# Fitting an antibody to a Leptospira Hpt domain

How does an antibody grip a surface that is oily in one place and highly charged right beside it? The target here, an Hpt domain-containing protein from Leptospira, presents a mostly helical site where a run of acidic residues borders aromatic and aliphatic ones. A binder has to cover nonpolar surface without stranding charged groups away from water or a partner.

The target sequence: MILDWSRLNGLKQGDEEEDRLWLEDMIRSLRKNMNVRLDNIKSFAAQRKSEELRAELHQTKGVAANFGLAALQAKVTEAEAKLKQGDLATCLTLCEDLPVIWEKTKTELETKFPE

The starting antibody Fv: VH: QVQLQQSDAELVKPGASVKISCKASGYTSTDSIIHWAKQKPEQGLEWIGYIYPKTGKTKYNEKFKGKATLTADKSSSTAYMQLNSLTSEDSAVYFCKRLGGKHWGQGTTLTVSS VL: DIQMTQSPASLSVSVGETVTITCRASENIGFLVAWYQQKQGKSPQLLVYAALILGDGVPSRFSGSGSGTQYSLKINSLQSEDFGSYYCQHYTYKGQTFGGGTRLEIK

A model of the two together, with the target as the first chain:
Amino acid sequence: MILDWSRLNGLKQGDEEEDRLWLEDMIRSLRKNMNVRLDNIKSFAAQRKSEELRAELHQTKGVAANFGLAALQAKVTEAEAKLKQGDLATCLTLCEDLPVIWEKTKTELETKFPE
Amino acid sequence: QVQLQQSDAELVKPGASVKISCKASGYTSTDSIIHWAKQKPEQGLEWIGYIYPKTGKTKYNEKFKGKATLTADKSSSTAYMQLNSLTSEDSAVYFCKRLGGKHWGQGTTLTVSS
Amino acid sequence: DIQMTQSPASLSVSVGETVTITCRASENIGFLVAWYQQKQGKSPQLLVYAALILGDGVPSRFSGSGSGTQYSLKINSLQSEDFGSYYCQHYTYKGQTFGGGTRLEIK
């Protein structure tokens, strides 16, 4: 599962046009935020900044969970867990998958929320 | 790019009514829902309600029903808030803001003085 | 009615310190929380929305956290431009509740 549509649509407060506009605004902001977070993860990973990387992964996990980004949530959860165990090498390998997963997530979002 | 310009400060007597405007400028139509908030001096913020100018739909905080009336003129991209039966408790700065909170008007100071 | 209890009401801190401001909701509000900064005589400026999402152009030293009924705003390595008032907000397009505010002052 790339995207949990039940969770994402559950954020709507009703079925009127203004409910859709509200969700569209949140998703627009999600896209911008996720781009920044993935850039941060890439930067912290390249610099081996373990605590900064762990904090960014934890935040990314929270955002992904909130919006039903199931594939991203699963990957960052695993990466954060490896980092907490002291396994930086495995964490870095897992982080390499994040850009592709995000592109797939954006493609699925686009089917109902065009950029 | 998107800006909300509010009308000037108002000094009014108790019992009067006032109408505060909020004019939107910019190129997007998707963020047209306008919210209003009240801030008394040295105090917190209080939500009044919203208007969706495209449909005219409004919703009010129960505390402001009967006190505030929200309208809009789509042709001028202007939202309005009328406050009725003014008392000193209505003295505050009033803000409009767009959906999502990214854009706020500069505020309109209302002083109700006998 | 959902109430937002914000603490502390004021803080006196020095540049370079780390600050945490908290808000407690009277019931579970999901992640629908925003944080604003307001300078004296100015409009509020969005810092965080949806509990965790930084607003456009907001420095990375700001971060949000929390779930359920408890939410926090953290400012790492406080800068001189960070002094002012801070507000949390529970929000939907249908209704909003603001916290009582936190005044952040230079020590």

Residues are numbered sequentially along each chain, with no antibody numbering scheme. Every structure here is a model, and every binding outcome is a prediction drawn from it rather than a measurement. Each variant adds a mutation to the baseline, the best design so far, and is compared with it.

## Light-chain Y91->L

What happens when Y91->L replaces a ring in CDR-L3 with a branched side chain? Predicted affinity is higher, and the variant becomes the baseline. Leucine still rests against target W22 and adds a backbone hydrogen bond to target Q13. Meanwhile, light-chain Y49 moves its hydrogen bond from target S29 to D25. The smaller residue may let the interface settle differently, though several contacts shift together.

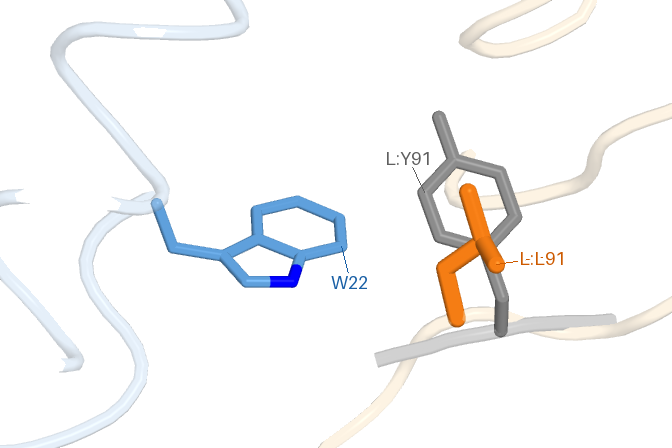
Light-chain Y91->L beside target W22, with the old side chain in gray, the new one in orange and the target in blue. The close-ups each come from a single predicted structure, whose polar contacts are dashed; the text goes by what most predictions agree on, which may be fewer bonds.

## Heavy-chain L99->S

How does a small polar residue fare in CDR-H3? With L99->S, predicted binding is much weaker. Leucine lies against target W22, whereas serine only grazes W22 and D25. Heavy-chain K102 also loses its links to target D25 and S29. Serine is probably too short and polar to cover the tryptophan.

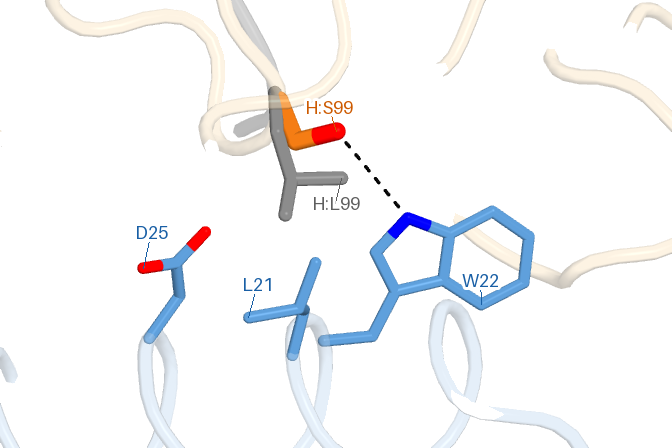
Heavy-chain L99->S with target L21, W22 and D25.

## Light-chain F31->N

What comes of trading a CDR-L1 ring for an amide? F31->N is computed to be strongly unfavorable. Phenylalanine touches target L11, N66 and F67, while asparagine keeps only N66, to which it hydrogen bonds. That bond seems a poor exchange for the lost nonpolar contact.

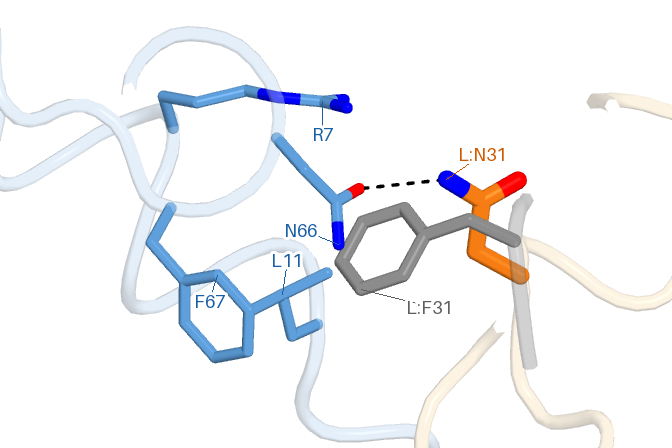
Light-chain F31->N with target R7, L11, N66 and F67.

## Light-chain L52->W

Does extra bulk suit this CDR-L2 position? The modelled interface deteriorates with L52->W. Leucine sits against target G62 and V63 and has a backbone hydrogen bond to target R37. Tryptophan retains only the G62 contact, suggesting that its broad, rigid ring cannot settle in the same way.

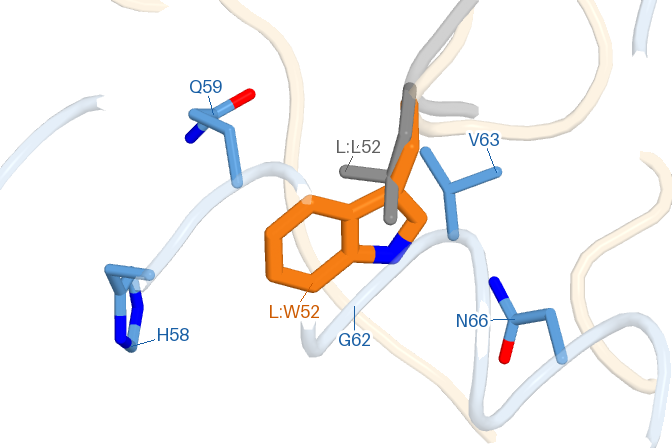
Light-chain L52->W with target H58, Q59, G62, V63 and N66.

## Light-chain Q96->L

What does removing an amide from CDR-L3 do? Q96->L comes out ahead in the prediction and is carried forward. Glutamine only brushes target W22, and leucine has no consistent target contact, so direct contacts do not explain the gain. The effect may be indirect: light-chain F31 now reaches target M26 and heavy-chain Y52 reaches target E18, although other contacts disappear.

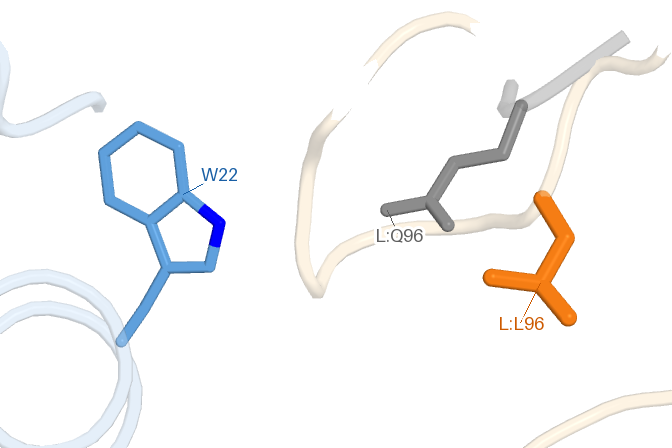
Light-chain Q96->L near target W22.

## Heavy-chain G100->R

How does a positive charge in CDR-H3 play against this acidic site? Predicted affinity is far lower with G100->R. Glycine scarcely meets target D25, and arginine forms a salt bridge with it, but also approaches the positive target R28. Heavy-chain I33 and L99 lose contact with target E18 and L21, respectively. Repulsion, crowding or the loss of glycine's backbone freedom could outweigh the new bridge.

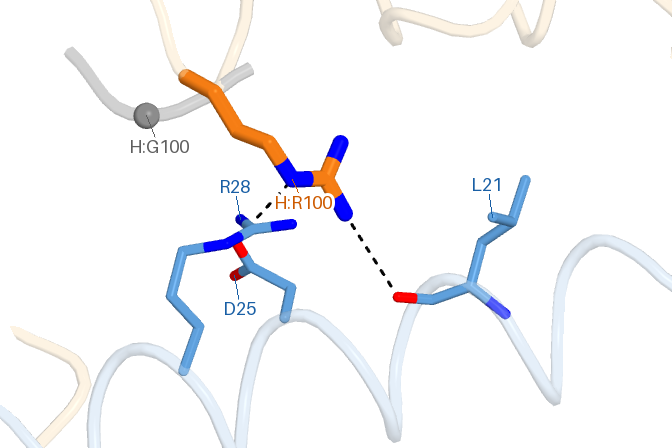
Heavy-chain G100->R with target L21, D25 and R28, the old binder overlaid on the new pose.

## Heavy-chain K57->V

And if CDR-H2 trades a charge for a compact nonpolar group? K57->V makes predicted binding weaker. Lysine lies along target E18 and forms a salt bridge with it, while valine hardly reaches it. Both length and charge plausibly matter beside this acidic stretch.

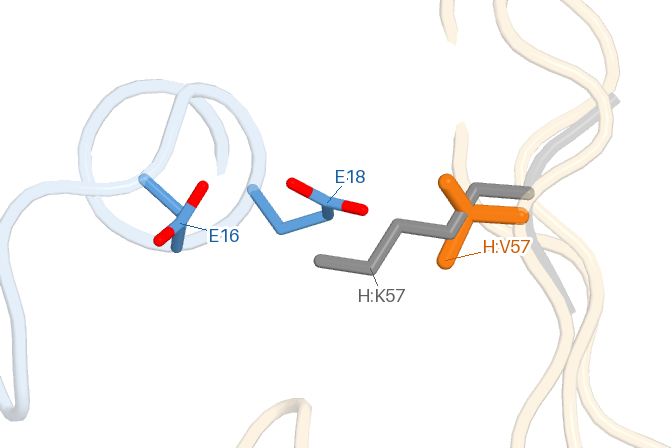
Heavy-chain K57->V with target E16 and E18.

## Light-chain T92->F

Does a ring or a hydroxyl serve better at this CDR-L3 position? T92->F leaves predicted affinity about the same, so threonine stays. Its hydrogen bond to target Q13 gives way to phenylalanine resting against the same residue, apparently an even trade.

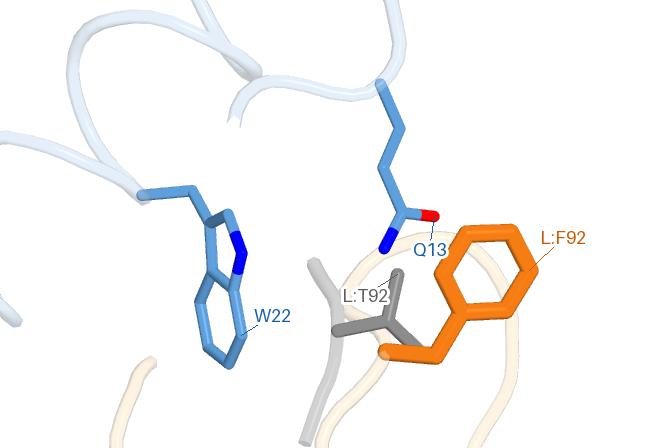
Light-chain T92->F with target Q13 and W22.

## Light-chain I53->M

What does an unbranched side chain do in CDR-L2? The modelled interface improves with I53->M, which joins the baseline. Isoleucine touches target N33 and F67. Methionine keeps both and extends to target S29, L30 and V63, although light-chain F31 lets go of target M26. Its length and flexibility likely let it follow the surface between the target's helices.

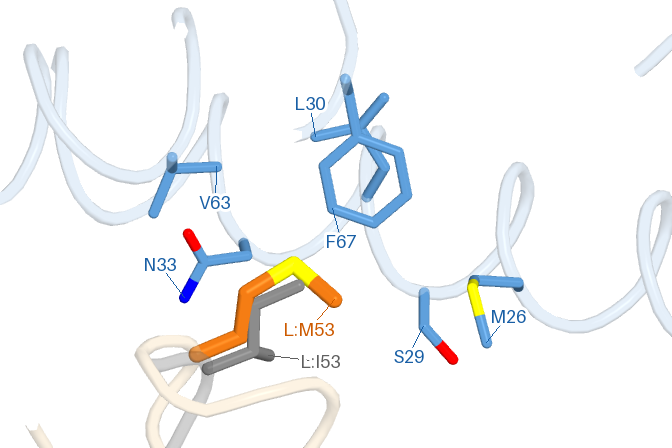
Light-chain I53->M with target M26, S29, L30, N33, V63 and F67.

## Light-chain F31->Y

What difference does a hydroxyl on the CDR-L1 ring make? F31->Y comes out behind in the prediction. Like asparagine, tyrosine holds on to target N66 but loses L11 and F67. Being aromatic is apparently not enough, perhaps because the hydroxyl is awkward to fit against those nonpolar residues.

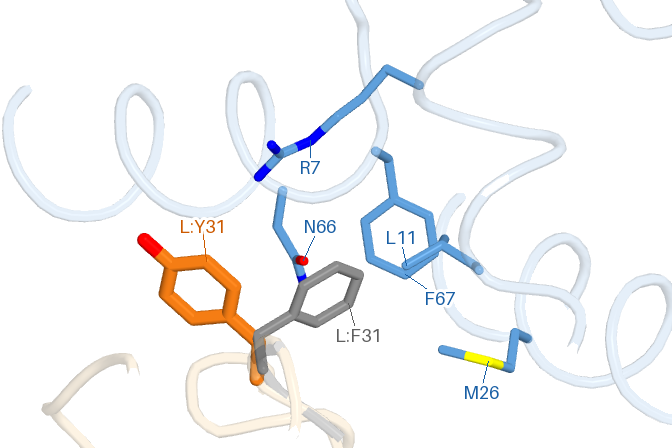
Light-chain F31->Y with target R7, L11, M26, N66 and F67.

## Light-chain L32->M

How does methionine fare at the next position in CDR-L1? Predicted binding is essentially unchanged by L32->M, and the baseline keeps leucine. Both side chains meet target W22 and M26, and methionine also reaches target L11. The added contact may be offset by the cost of holding a more flexible chain still.

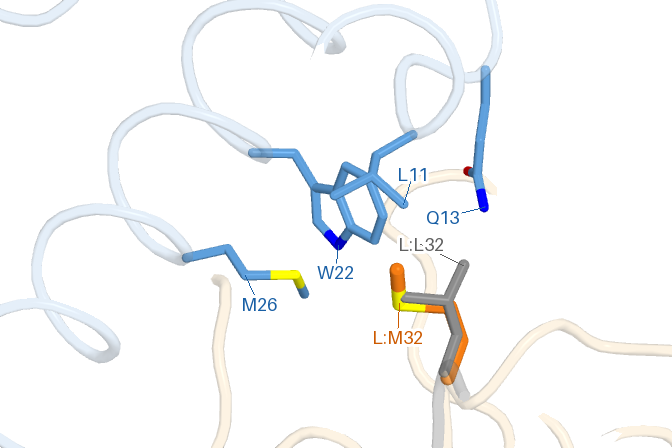
Light-chain L32->M with target L11, Q13, W22 and M26.

## Light-chain F31->M

What if a flexible nonpolar chain takes the place of the CDR-L1 ring? Predicted affinity is lower with F31->M. Once again, target N66 stays in contact while L11 and F67 drop away. Since asparagine, tyrosine and methionine share this loss, the position appears to depend on phenylalanine's shape as well as its nonpolar character.

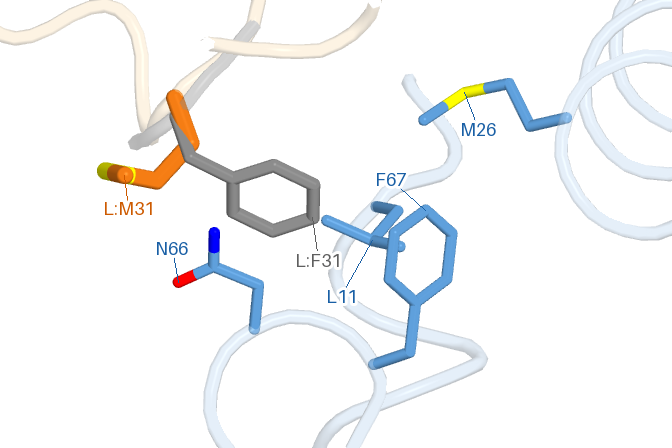
Light-chain F31->M with target L11, M26, N66 and F67.

## Light-chain T92->I

How does CDR-L3 respond to keeping threonine's branching without its hydroxyl? T92->I is computed to be roughly neutral and is not adopted. Isoleucine leans against target Q13 in place of the hydrogen bond. As with phenylalanine, simple contact seems able to stand in for that bond.

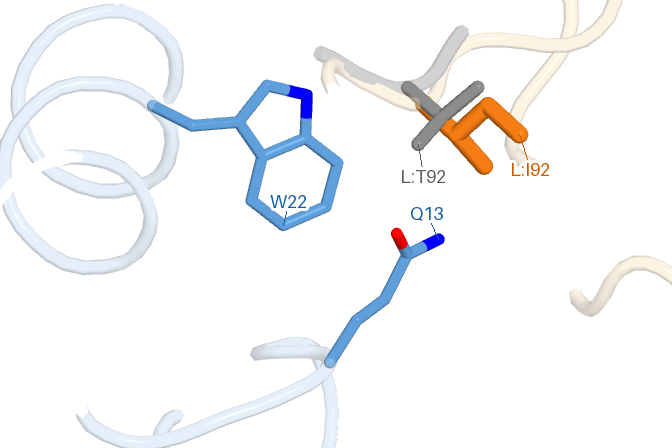
Light-chain T92->I with target Q13 and W22.

## Light-chain Y49->Q

What happens when a framework tyrosine becomes glutamine? Y49->Q finishes about level in the prediction, so the baseline stands. Tyrosine hydrogen bonds to target D25 and touches M26 and S29. Glutamine keeps the M26 contact and hydrogen bonds to S29 instead, so this helix seems to offer alternative polar partners.

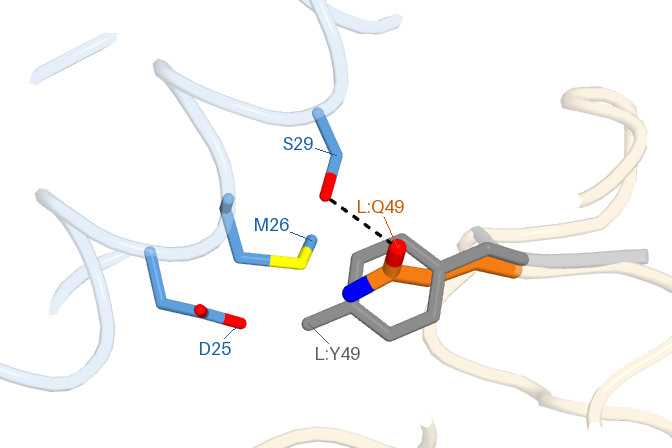
Light-chain Y49->Q with target D25, M26 and S29.

## Heavy-chain Y50->R

Does another positive charge suit CDR-H2? With Y50->R, predicted affinity hardly moves, and tyrosine remains. Arginine turns a marginal contact with target E18 into a salt bridge, while light-chain Y93 loses its hydrogen bond to target D19 and gains contact with Q13. Heavy-chain K57 already pairs with E18, which may limit the value of another partner.

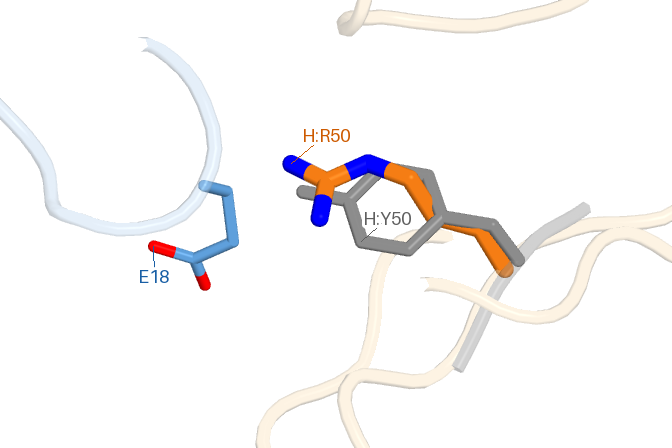
Heavy-chain Y50->R with target E18.

## Heavy-chain Y52->H

How does a smaller ring perform in CDR-H2? The modelled interface is about as good with Y52->H, which is not carried forward. Histidine preserves the contacts with target E17, E18 and L21, and the hydrogen bond moves from E17 to E18. Either polar ring seems able to cover this patch.

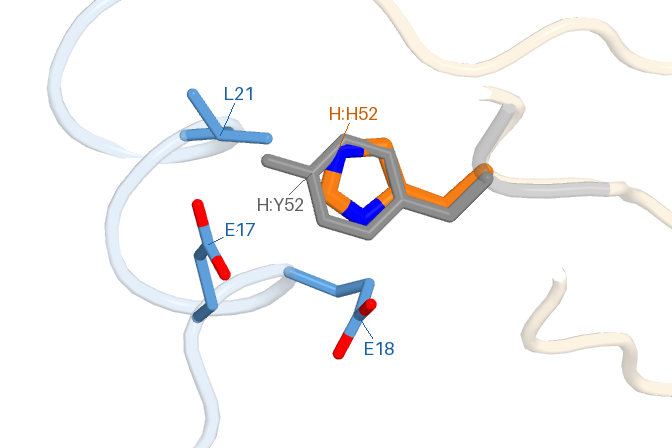
Heavy-chain Y52->H with target E17, E18 and L21.

## Light-chain Y49->N

What about a shorter amide in place of the framework tyrosine? Predicted binding stays much the same with Y49->N, leaving the baseline as it is. Asparagine hydrogen bonds to target S29 and gives up tyrosine's contacts with D25 and M26. Those contacts therefore look replaceable.

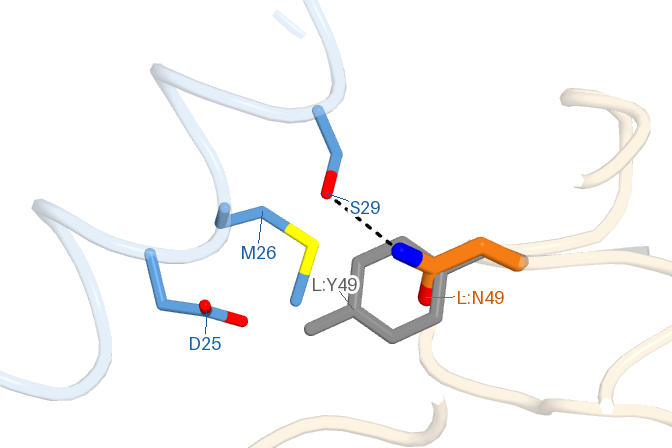
Light-chain Y49->N with target D25, M26 and S29.

## Light-chain Y49->E

How does the same position take a negative charge? Y49->E is computed to make little difference, and tyrosine is kept. Glutamate touches target M26 and hydrogen bonds to S29, but sits close to the negative D25, tyrosine's hydrogen-bond partner. Water may screen the repulsion, though the contacts alone do not show why it is tolerated.

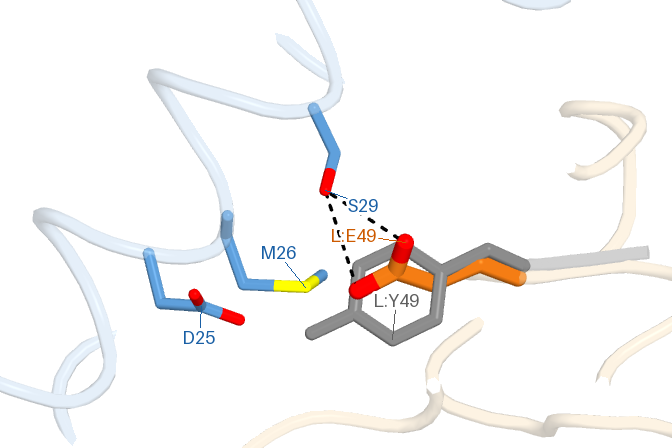
Light-chain Y49->E with target D25, M26 and S29.

## Light-chain Y91->L + Q96->L + I53->M

The best design overall carries light-chain Y91->L + Q96->L + I53->M, with the heavy chain unchanged. Its predicted binding is much stronger than that of the starting antibody, and its interface is modelled with confidence.

The final sequence: VH: QVQLQQSDAELVKPGASVKISCKASGYTSTDSIIHWAKQKPEQGLEWIGYIYPKTGKTKYNEKFKGKATLTADKSSSTAYMQLNSLTSEDSAVYFCKRLGGKHWGQGTTLTVSS VL: DIQMTQSPASLSVSVGETVTITCRASENIGFLVAWYQQKQGKSPQLLVYAALMLGDGVPSRFSGSGSGTQYSLKINSLQSEDFGSYYCQHLTYKGLTFGGGTRLEIK

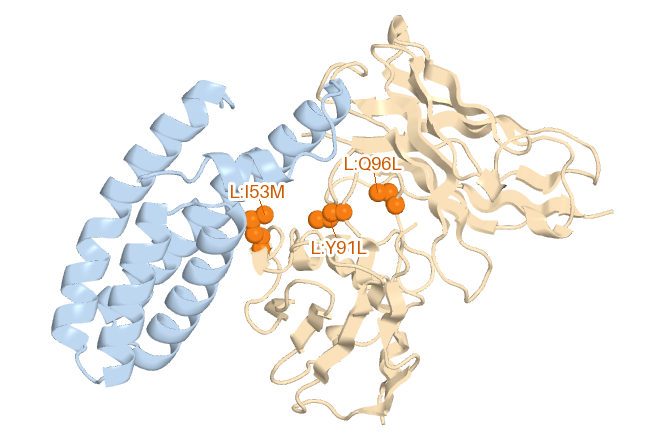
The whole final complex, with the target in pale blue, the binder in pale orange and the side chains that differ from the start as orange spheres.

## What this target wants from a binder

The predictions favor closely fitted nonpolar side chains over the target's hydrophobic surface. Around target L11, V63 and F67, that means phenylalanine at light-chain 31, leucine at light-chain 52 and the longer reach of methionine at light-chain 53. At target W22, they favor leucine at heavy-chain 99 and light-chain 91, with either leucine or methionine at light-chain 32. Leucine is also preferred at light-chain 96, possibly through an indirect effect.

Along the acidic edge, the favored design keeps heavy-chain K57 paired with target E18, next to a polar ring at heavy-chain 52. Heavy-chain K54 pairs with target E17, though no variant tests its importance. There is more freedom at light-chain 49, which accepts several polar side chains, and at light-chain 92, which accepts nonpolar ones, without a predicted gain at either.

The predictions argue against replacing light-chain F31 even with close relatives, putting tryptophan at light-chain 52, shrinking heavy-chain L99 to serine, or swapping heavy-chain K57 for valine. They also caution against adding a salt bridge for its own sake: arginine forms one at both heavy-chain 50 and heavy-chain 100, yet predicted affinity is about unchanged at the first and far lower at the second.